Side-chain chemistry of a minibinder against a bacterial nucleotide triphosphatase

How does a small protein hold a surface that mixes nonpolar patches, exposed backbone and many charged side chains? Each polar group it buries gives up water and needs a new partner. The site considered here, on a probable inosine/xanthosine triphosphatase from bacteria, poses this problem across helices, strands and arginine-rich loops. All structures and effects below are computed predictions, untested by experiment.

Target sequence: MRPGPTSDASDRERSPIFAVGSENPVKIASVLDAVRRFWPGARVVGVAMDSSVPAQPLSDHETRQGALARARGALDSVQQASHGVGLEGGVLDLGDEMWATAWVVVVSRDGRTGAGKTGQFALPAALAALVRQGAELGEADDLFFRCQGSKRREGAIGLLSNGQLTRRRLYEHGVLFALLPFVRPELYAKTVASSDRRSGGQEAGRRPLRRRAPR

Starting 92-residue binder: MPELEVSGNALGEDYTLESYKDENGELKDDVLAFLDEGLGDPDAVDDMTFDEFLRAVGLDDPDNSPEYRRMLEALYEEYRRERRRERERDRD

A model of the two together, with the target as the first chain:
Amino acid sequence: MRPGPTSDASDRERSPIFAVGSENPVKIASVLDAVRRFWPGARVVGVAMDSSVPAQPLSDHETRQGALARARGALDSVQQASHGVGLEGGVLDLGDEMWATAWVVVVSRDGRTGAGKTGQFALPAALAALVRQGAELGEADDLFFRCQGSKRREGAIGLLSNGQLTRRRLYEHGVLFALLPFVRPELYAKTVASSDRRSGGQEAGRRPLRRRAPR
Amino acid sequence: MPELEVSGNALGEDYTLESYKDENGELKDDVLAFLDEGLGDPDAVDDMTFDEFLRAVGLDDPDNSPEYRRMLEALYEEYRRERRRERERDRD
């Protein structure tokens, strides 16, 4: 297992600081909720990220790249943070259905990354039609919301579920998934110079691992 | 480190009340969405104390500075005012 950052390792181990590439409070809250499950003293800071190309991402690849850019930008902006977090929403047009989803990317200063995709849900045809006409999902939500006479601003998932689901919880799951490589770095390590590992010696019993391969 | 304006809450301590408002002086939509989602029923805020509001929306961090807490109280009062105005408009 790799040791943490340098001289403040014990403080960062207990109270790591996560820079979030958004000032949207729902996204920031989702990150805080998630990180505090593993580091109860964790803190966050939201940072505005330039979205000079405000396109609705239309693919998982595009959406994940947007999240990565936000994570890196946030980490670069907050020198005290050990990690940057980016969240990017997008839609998937599957022809006869359109689905909403989001990607979360977490980066650390040592170059490691983790990623997670939230759950996804199908949009009503009327809402999908607005998005296909070029509205961003947030704008489409606002228009659809007003047409239904609702005062709530919880986005499609909240409106559609009568408040039983929230964007905060949806994003939280994505953050949790993106954090897994930082929770169990030993399990996500690429072959760790395992050239010297002849046998696993784990309780595996499937087959002997060699701690030191003849190399 | 406190001097780094890092917070244990979603809104952070870099915000003044004006930072939560748009160019028209109204609370920003993403701020309203966050508060609405935390309350479930926005009109419930009329029956809440400030501390109940903070707990409901998840801003009751014991590490909040007194300055940040004062800003949150101003936000709470502004949110209540806006919700009252919306109710009155909808009754017309």

Each candidate is made from the best design so far, called the baseline, and compared with it. Mutations always refer to the binder.

Candidate 1 is M1N+D14K+D29E+E37S. Binder Glu37, in the first helix, lies against target Thr166 and hydrogen-bonds to the backbone of Arg167 and Arg168; the other three make little or no contact. After these mutations, predicted affinity is lower. No reliable binding geometry emerges, perhaps because serine cannot reach that backbone.

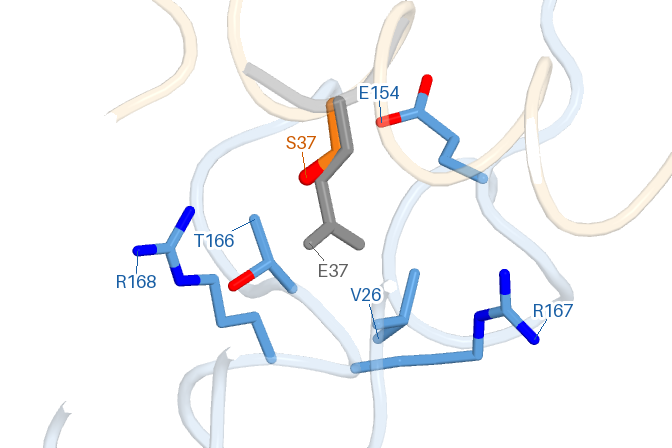
E37S overlaid on the baseline pose, with the old side chain gray, the new one orange, and target residues including Thr166, Arg167 and Arg168 blue. The close-ups each come from a single predicted structure, whose polar contacts are dashed; the discussion ignores those that don't recur across predictions.

Candidate 2, L4E+V6F+E37Q, changes Glu37 and two binder loop residues: Leu4, which touches target Gln80, and Val6, which meets target Ile17, Arg43 and Val44. Relative to the baseline, it weakens the modelled association. Its placement is uncertain; crowding at position 6 or lost charge at 37 could contribute.

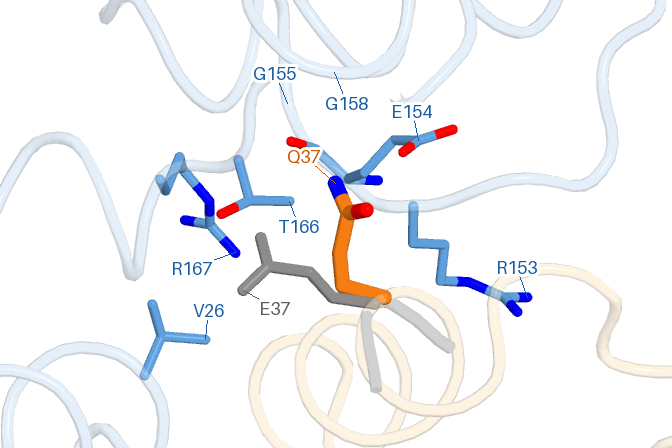
E37Q overlaid on the baseline pose, near target Glu154, Thr166 and Arg167.

Candidate 3 is L4N+L11D+Y15K+A33E. Binder Leu4, Leu11 and Ala33 touch target Gln80, Pro25 and Arg153 respectively, while Tyr15 has no steady partner. If you make these mutations, predicted binding goes down. The complex is poorly defined, possibly because both leucines give way to polar side chains.

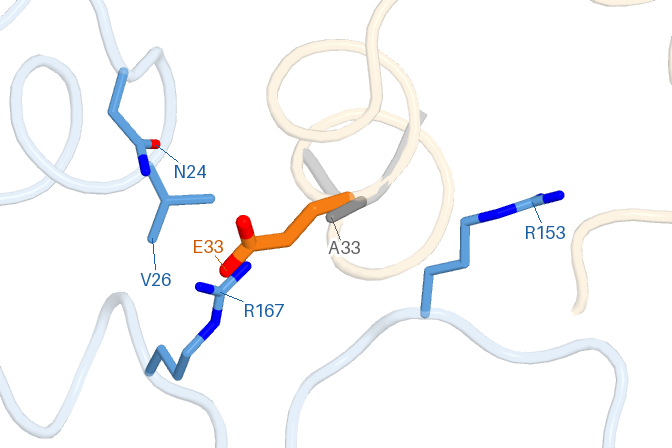
A33E overlaid on the baseline pose, near target Val26, Arg153 and Arg167.

Candidate 4 is D30S+F34D+E37L. Besides Glu37, it replaces binder Asp30, next to target Pro25, and Phe34, which covers target Pro25, Val26 and Ala29. The set is predicted to render the binder less potent at binding. No dependable pose results, but a carboxylate probably suits that nonpolar patch poorly, and leucine's side chain cannot hydrogen-bond.

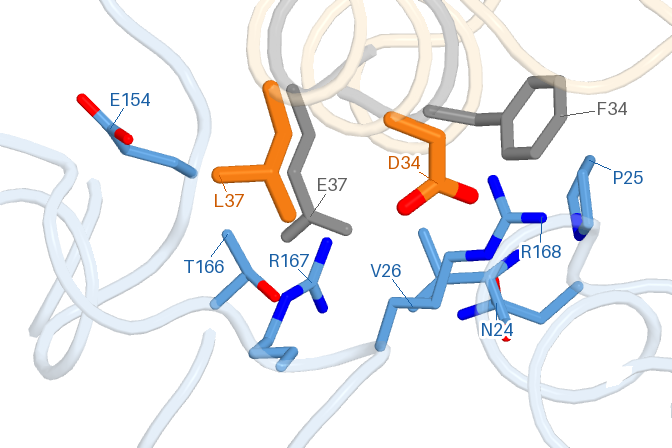
E37L and F34D overlaid on the baseline pose, near target Pro25, Val26 and Thr166.

Candidate 5, A33E+G58D, replaces the binder alanine beside target Arg153 and a loop glycine with no regular contact. Against the baseline, this variant loses on predicted affinity. Without a trustworthy structure, the contacts offer no explanation.

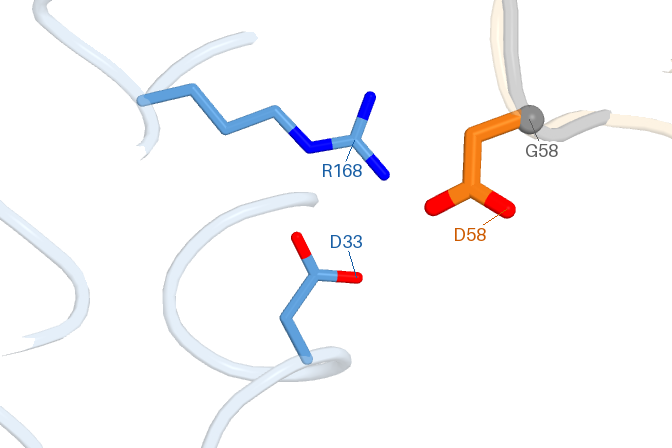
G58D overlaid on the baseline pose, near target Asp33 and Arg168.

Candidate 6 is S7M+E37R+R83L. Alongside Glu37, it changes binder Ser7, whose backbone hydrogen-bonds to that of target Val44, and binder Arg83, close to the like-charged target Arg153. Its computed hold is looser than the baseline's. The arrangement is unresolved, though the target's arginines might repel a positive residue at 37.

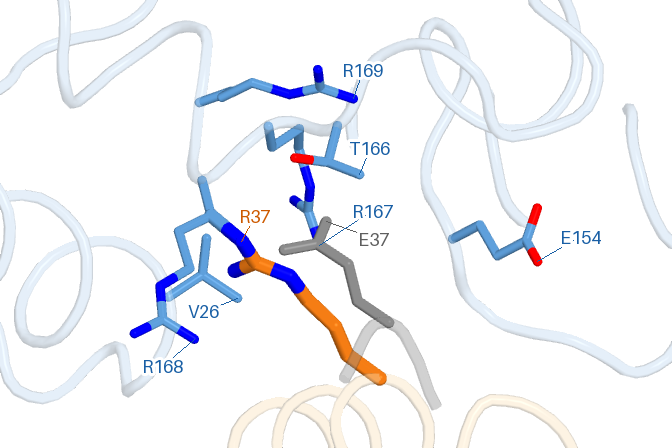
E37R with target Thr166, Arg167, Arg168 and Arg169.

Candidate 7 is A10V+L32Y. Binder Ala10 nestles among target Pro25, Ile28 and Ala29, and binder Leu32 rests on target Arg153. After both mutations, expected affinity is lower. The binder finds no clear seat; one or both larger side chains may not fit.

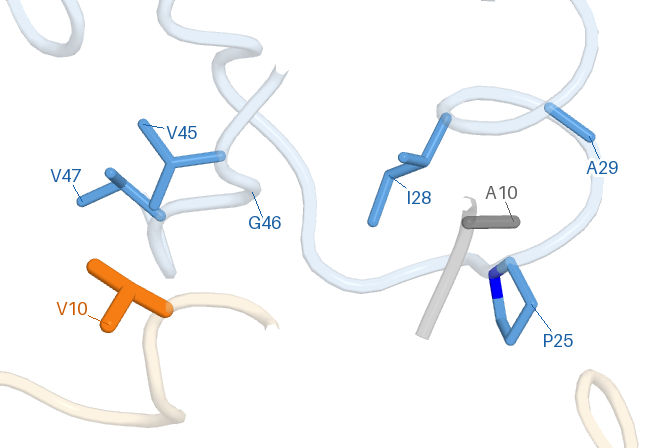
A10V overlaid on the baseline pose, near target Pro25, Ile28 and Ala29.

Candidate 8 is D30S+A33E+D36Y+R87E. Binder Asp30 and Ala33 touch target Pro25 and Arg153 respectively, Asp36 grazes target Lys151 and Arg153, and Arg87 has no steady contact. Relative to the baseline, these mutations strengthen the predicted association, and all four are carried forward.

Binder Glu33 now forms a salt bridge with target Arg167 and lies against Val26, Arg153 and Glu154. Binder Tyr36 covers target Arg152 through Glu154, Ser30 meets target Asn24, and Glu87 remains unengaged. Elsewhere, binder Leu4 and Val6 reach target Val45, and Glu37 packs against target Arg168. The charge pair and the ring's broad surface plausibly help, but A33E also appears in two losing candidates, so its value seems to depend on context.

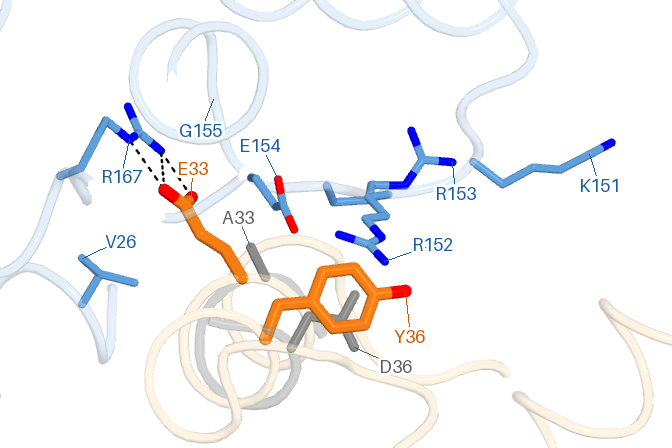
A33E and D36Y with target Val26, Arg152, Arg153, Glu154 and Arg167.

Candidate 9 is V6M+S7E. Binder Val6 sits against target Ile17, Arg43 and Val45, and Ser7 pairs with the backbone of target Val44. Make these mutations and predicted binding goes down sharply. No credible pose remains. Branched valine favors an extended backbone, so losing it may undermine the strand pairing.

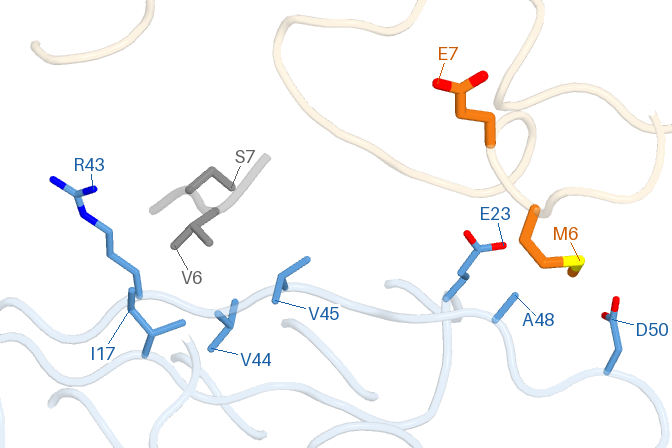
V6M and S7E overlaid on the baseline pose, near target Ile17, Arg43, Val44 and Val45.

Candidate 10 is A10Y+D90Y. Binder Ala10 contacts target Ala29, while Asp90 only brushes target Lys151. The pair renders the binder far less potent in modelled binding, with no settled geometry. As with valine, limited room at position 10 is a reasonable guess, though neither replacement is tested alone.

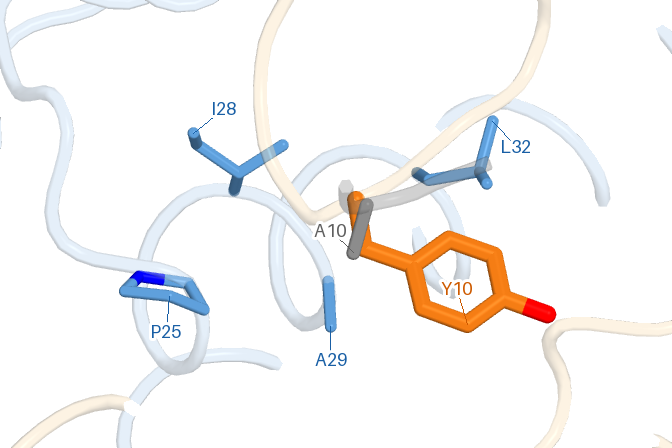
A10Y with target Pro25, Ile28, Ala29 and Leu32.

Candidate 11 is L4F+E5L+S30A+E37I. Binder Leu4 touches target Val45, Glu5 skims the same strand, and Ser30 meets target Asn24. Binder Glu37 hydrogen-bonds to target Thr166 and pairs with Arg168. This variant loses heavily to the baseline on computed affinity. It cannot be placed reliably, and isoleucine's inability to make those polar contacts is one likely cause.

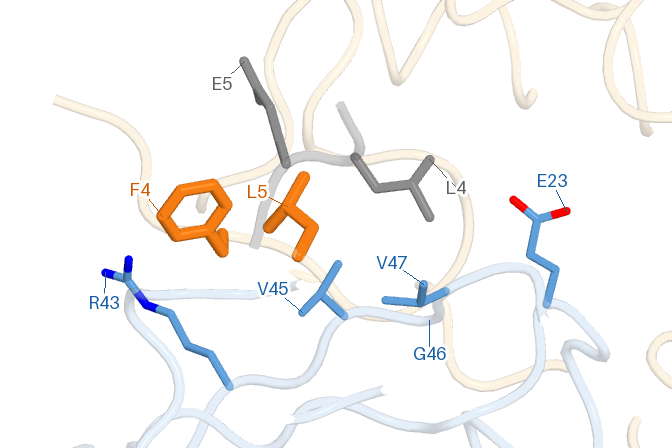
L4F and E5L overlaid on the baseline pose, near target Arg43, Val45 and Val47.

Candidate 12 is Y15K+S30D+G58D. In this baseline, binder Tyr15 hydrogen-bonds to target Glu23, Ser30 touches target Asn24, and Gly58 has no partner. The variant's predicted hold is firmer, and it becomes the baseline.

Binder Lys15 makes a salt bridge with target Glu23, and Asp58 makes another with target Arg168, despite lying near the like-charged target Asp33. The restored binder Asp30 touches target Asn24 and Pro25. Matching charges probably help, although Y15K and G58D each belong to an earlier losing set and may need the rest of the interface well seated.

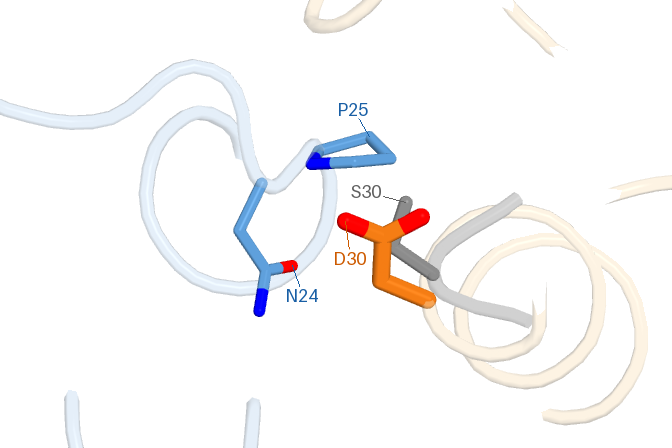
S30D with target Asn24 and Pro25.

Candidate 13 is D29Y+G40W+D90Y. Binder Asp29 forms a salt bridge with target Arg153 while near target Asp142. Binder Asp90 pairs with target Lys151, and Gly40 scarcely reaches target Arg152. After these mutations, predicted affinity is much lower.

Yet new contacts appear. Binder Tyr29 hydrogen-bonds to the backbone of target Glu154 and Gly155, Trp40 lies on target Asn162 and Gly163, and Tyr90 hydrogen-bonds to target Arg146. These may fail to repay the lost salt bridges, along with the lost packing of binder Asp30 on target Pro25 and binder Glu33 on target Arg153.

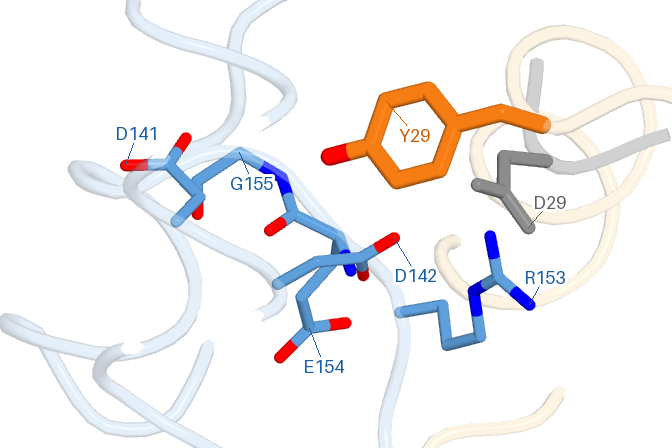
D29Y with target Asp142, Arg153, Glu154 and Gly155.

Candidate 14 is K15Y+D29E+L32F+E33A. Binder Lys15, Asp29 and Glu33 pair with target Glu23, Arg153 and Arg167 respectively, and Leu32 leans on target Arg153. Relative to the baseline, the set greatly weakens the modelled association. The new residues make little or no contact, and binder Glu37 loses its bridge to target Arg168, although Leu4 gains target Val78. The collapse of charge pairing is the likely reason.

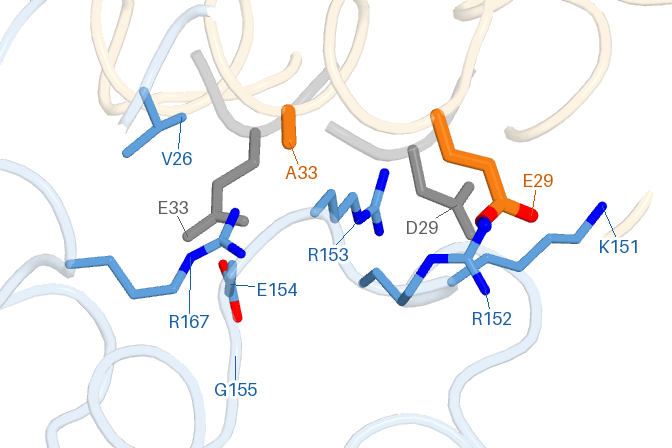
E33A and D29E with target Val26, Arg153 and Arg167.

Candidate 15 is A10G+K15E+F34N+E86I. Binder Ala10 and Phe34 share target Pro25 and Ala29, Lys15 pairs with target Glu23, and Glu86 grazes target Lys151. If you make these mutations, expected binding falls steeply. No convincing complex forms, plausibly because nonpolar cover is removed and an acid would face target Glu23.

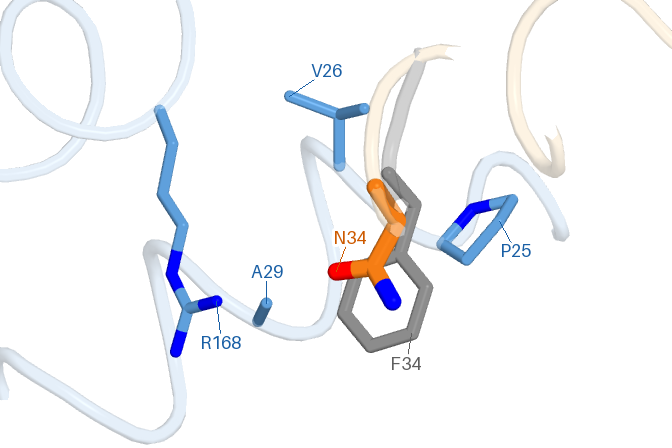
F34N overlaid on the baseline pose, near target Pro25, Val26 and Ala29.

Candidate 16 is S7W+D30Q. Binder Ser7 contributes only its backbone bond to target Val44, and Asp30 rests on target Asn24 and Pro25. The pair is predicted to render the binder more potent at binding, and both mutations are kept.

Binder Trp7 retains the backbone bond and adds packing against target Ile28, Val44 and Gly46, while Gln30 keeps aspartate's neighbors. Binder Val6 and Gly8 gain backbone hydrogen bonds to target Arg43 and Arg36 respectively. The indole probably buries nonpolar surface and steadies the loop, though its effect is not separated from glutamine's.

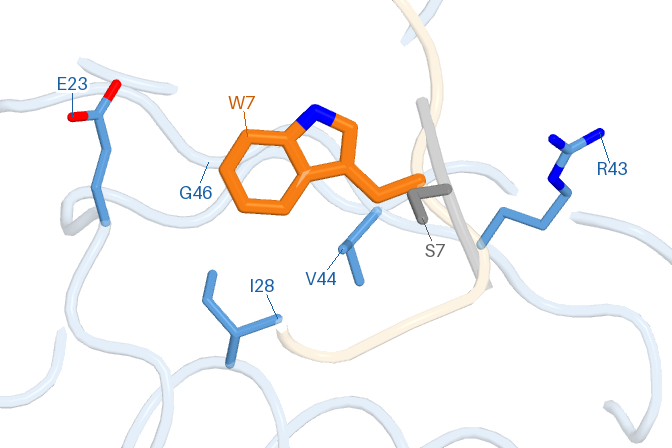
S7W with target Ile28, Val44 and Gly46.

Candidate 17 is L11N+D29G. Binder Leu11 touches target Pro25, and Asp29 bridges to target Arg153. Against the baseline, this variant loses by a wide margin on predicted affinity. Its pose is uncertain; both contacts are presumably compromised, and glycine may also loosen the binder's helix.

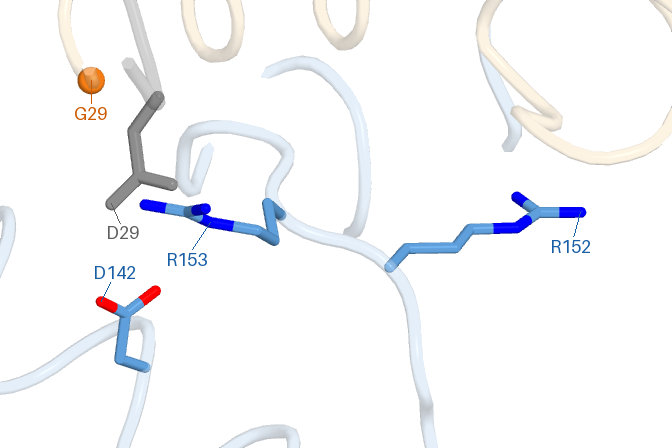
D29G with target Asp142, Arg152 and Arg153.

The best design overall is candidate 16, predicted to bind far better than the start, with a confidently modelled interface. It differs from the start by S7W+Y15K+D30Q+A33E+D36Y+G58D+R87E.

Final sequence: MPELEVWGNALGEDKTLESYKDENGELKDQVLEFLYEGLGDPDAVDDMTFDEFLRAVDLDDPDNSPEYRRMLEALYEEYRRERRREEERDRD

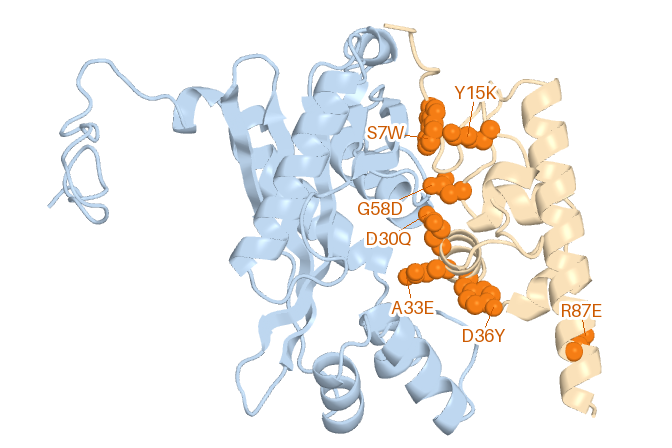
The whole final complex, with the target pale blue, the binder pale orange, and side chains that differ from the start as orange spheres.

What does this target want? Because mutations come in groups, preferences at single positions are inferences. Along the target's strands, the predictions favor a nonpolar binder loop, with Leu4, Val6 and a large aromatic at 7, paired by backbone to target Val44. Around target Pro25 and Ala29, they favor a small alanine at binder position 10 and nonpolar cover from Leu11 and Phe34, while position 30 accepts several polar residues.

The predictions also favor matched charges: binder Lys15 for target Glu23, Asp29 for target Arg153, Glu33 for target Arg167, and Glu37 and Asp58 for target Arg168, with binder Tyr36 lying across the neighboring target loop. They disfavor sets that replace Glu37, enlarge positions 6 or 10, make 11 or 34 polar, or trade salt bridges for aromatic bulk.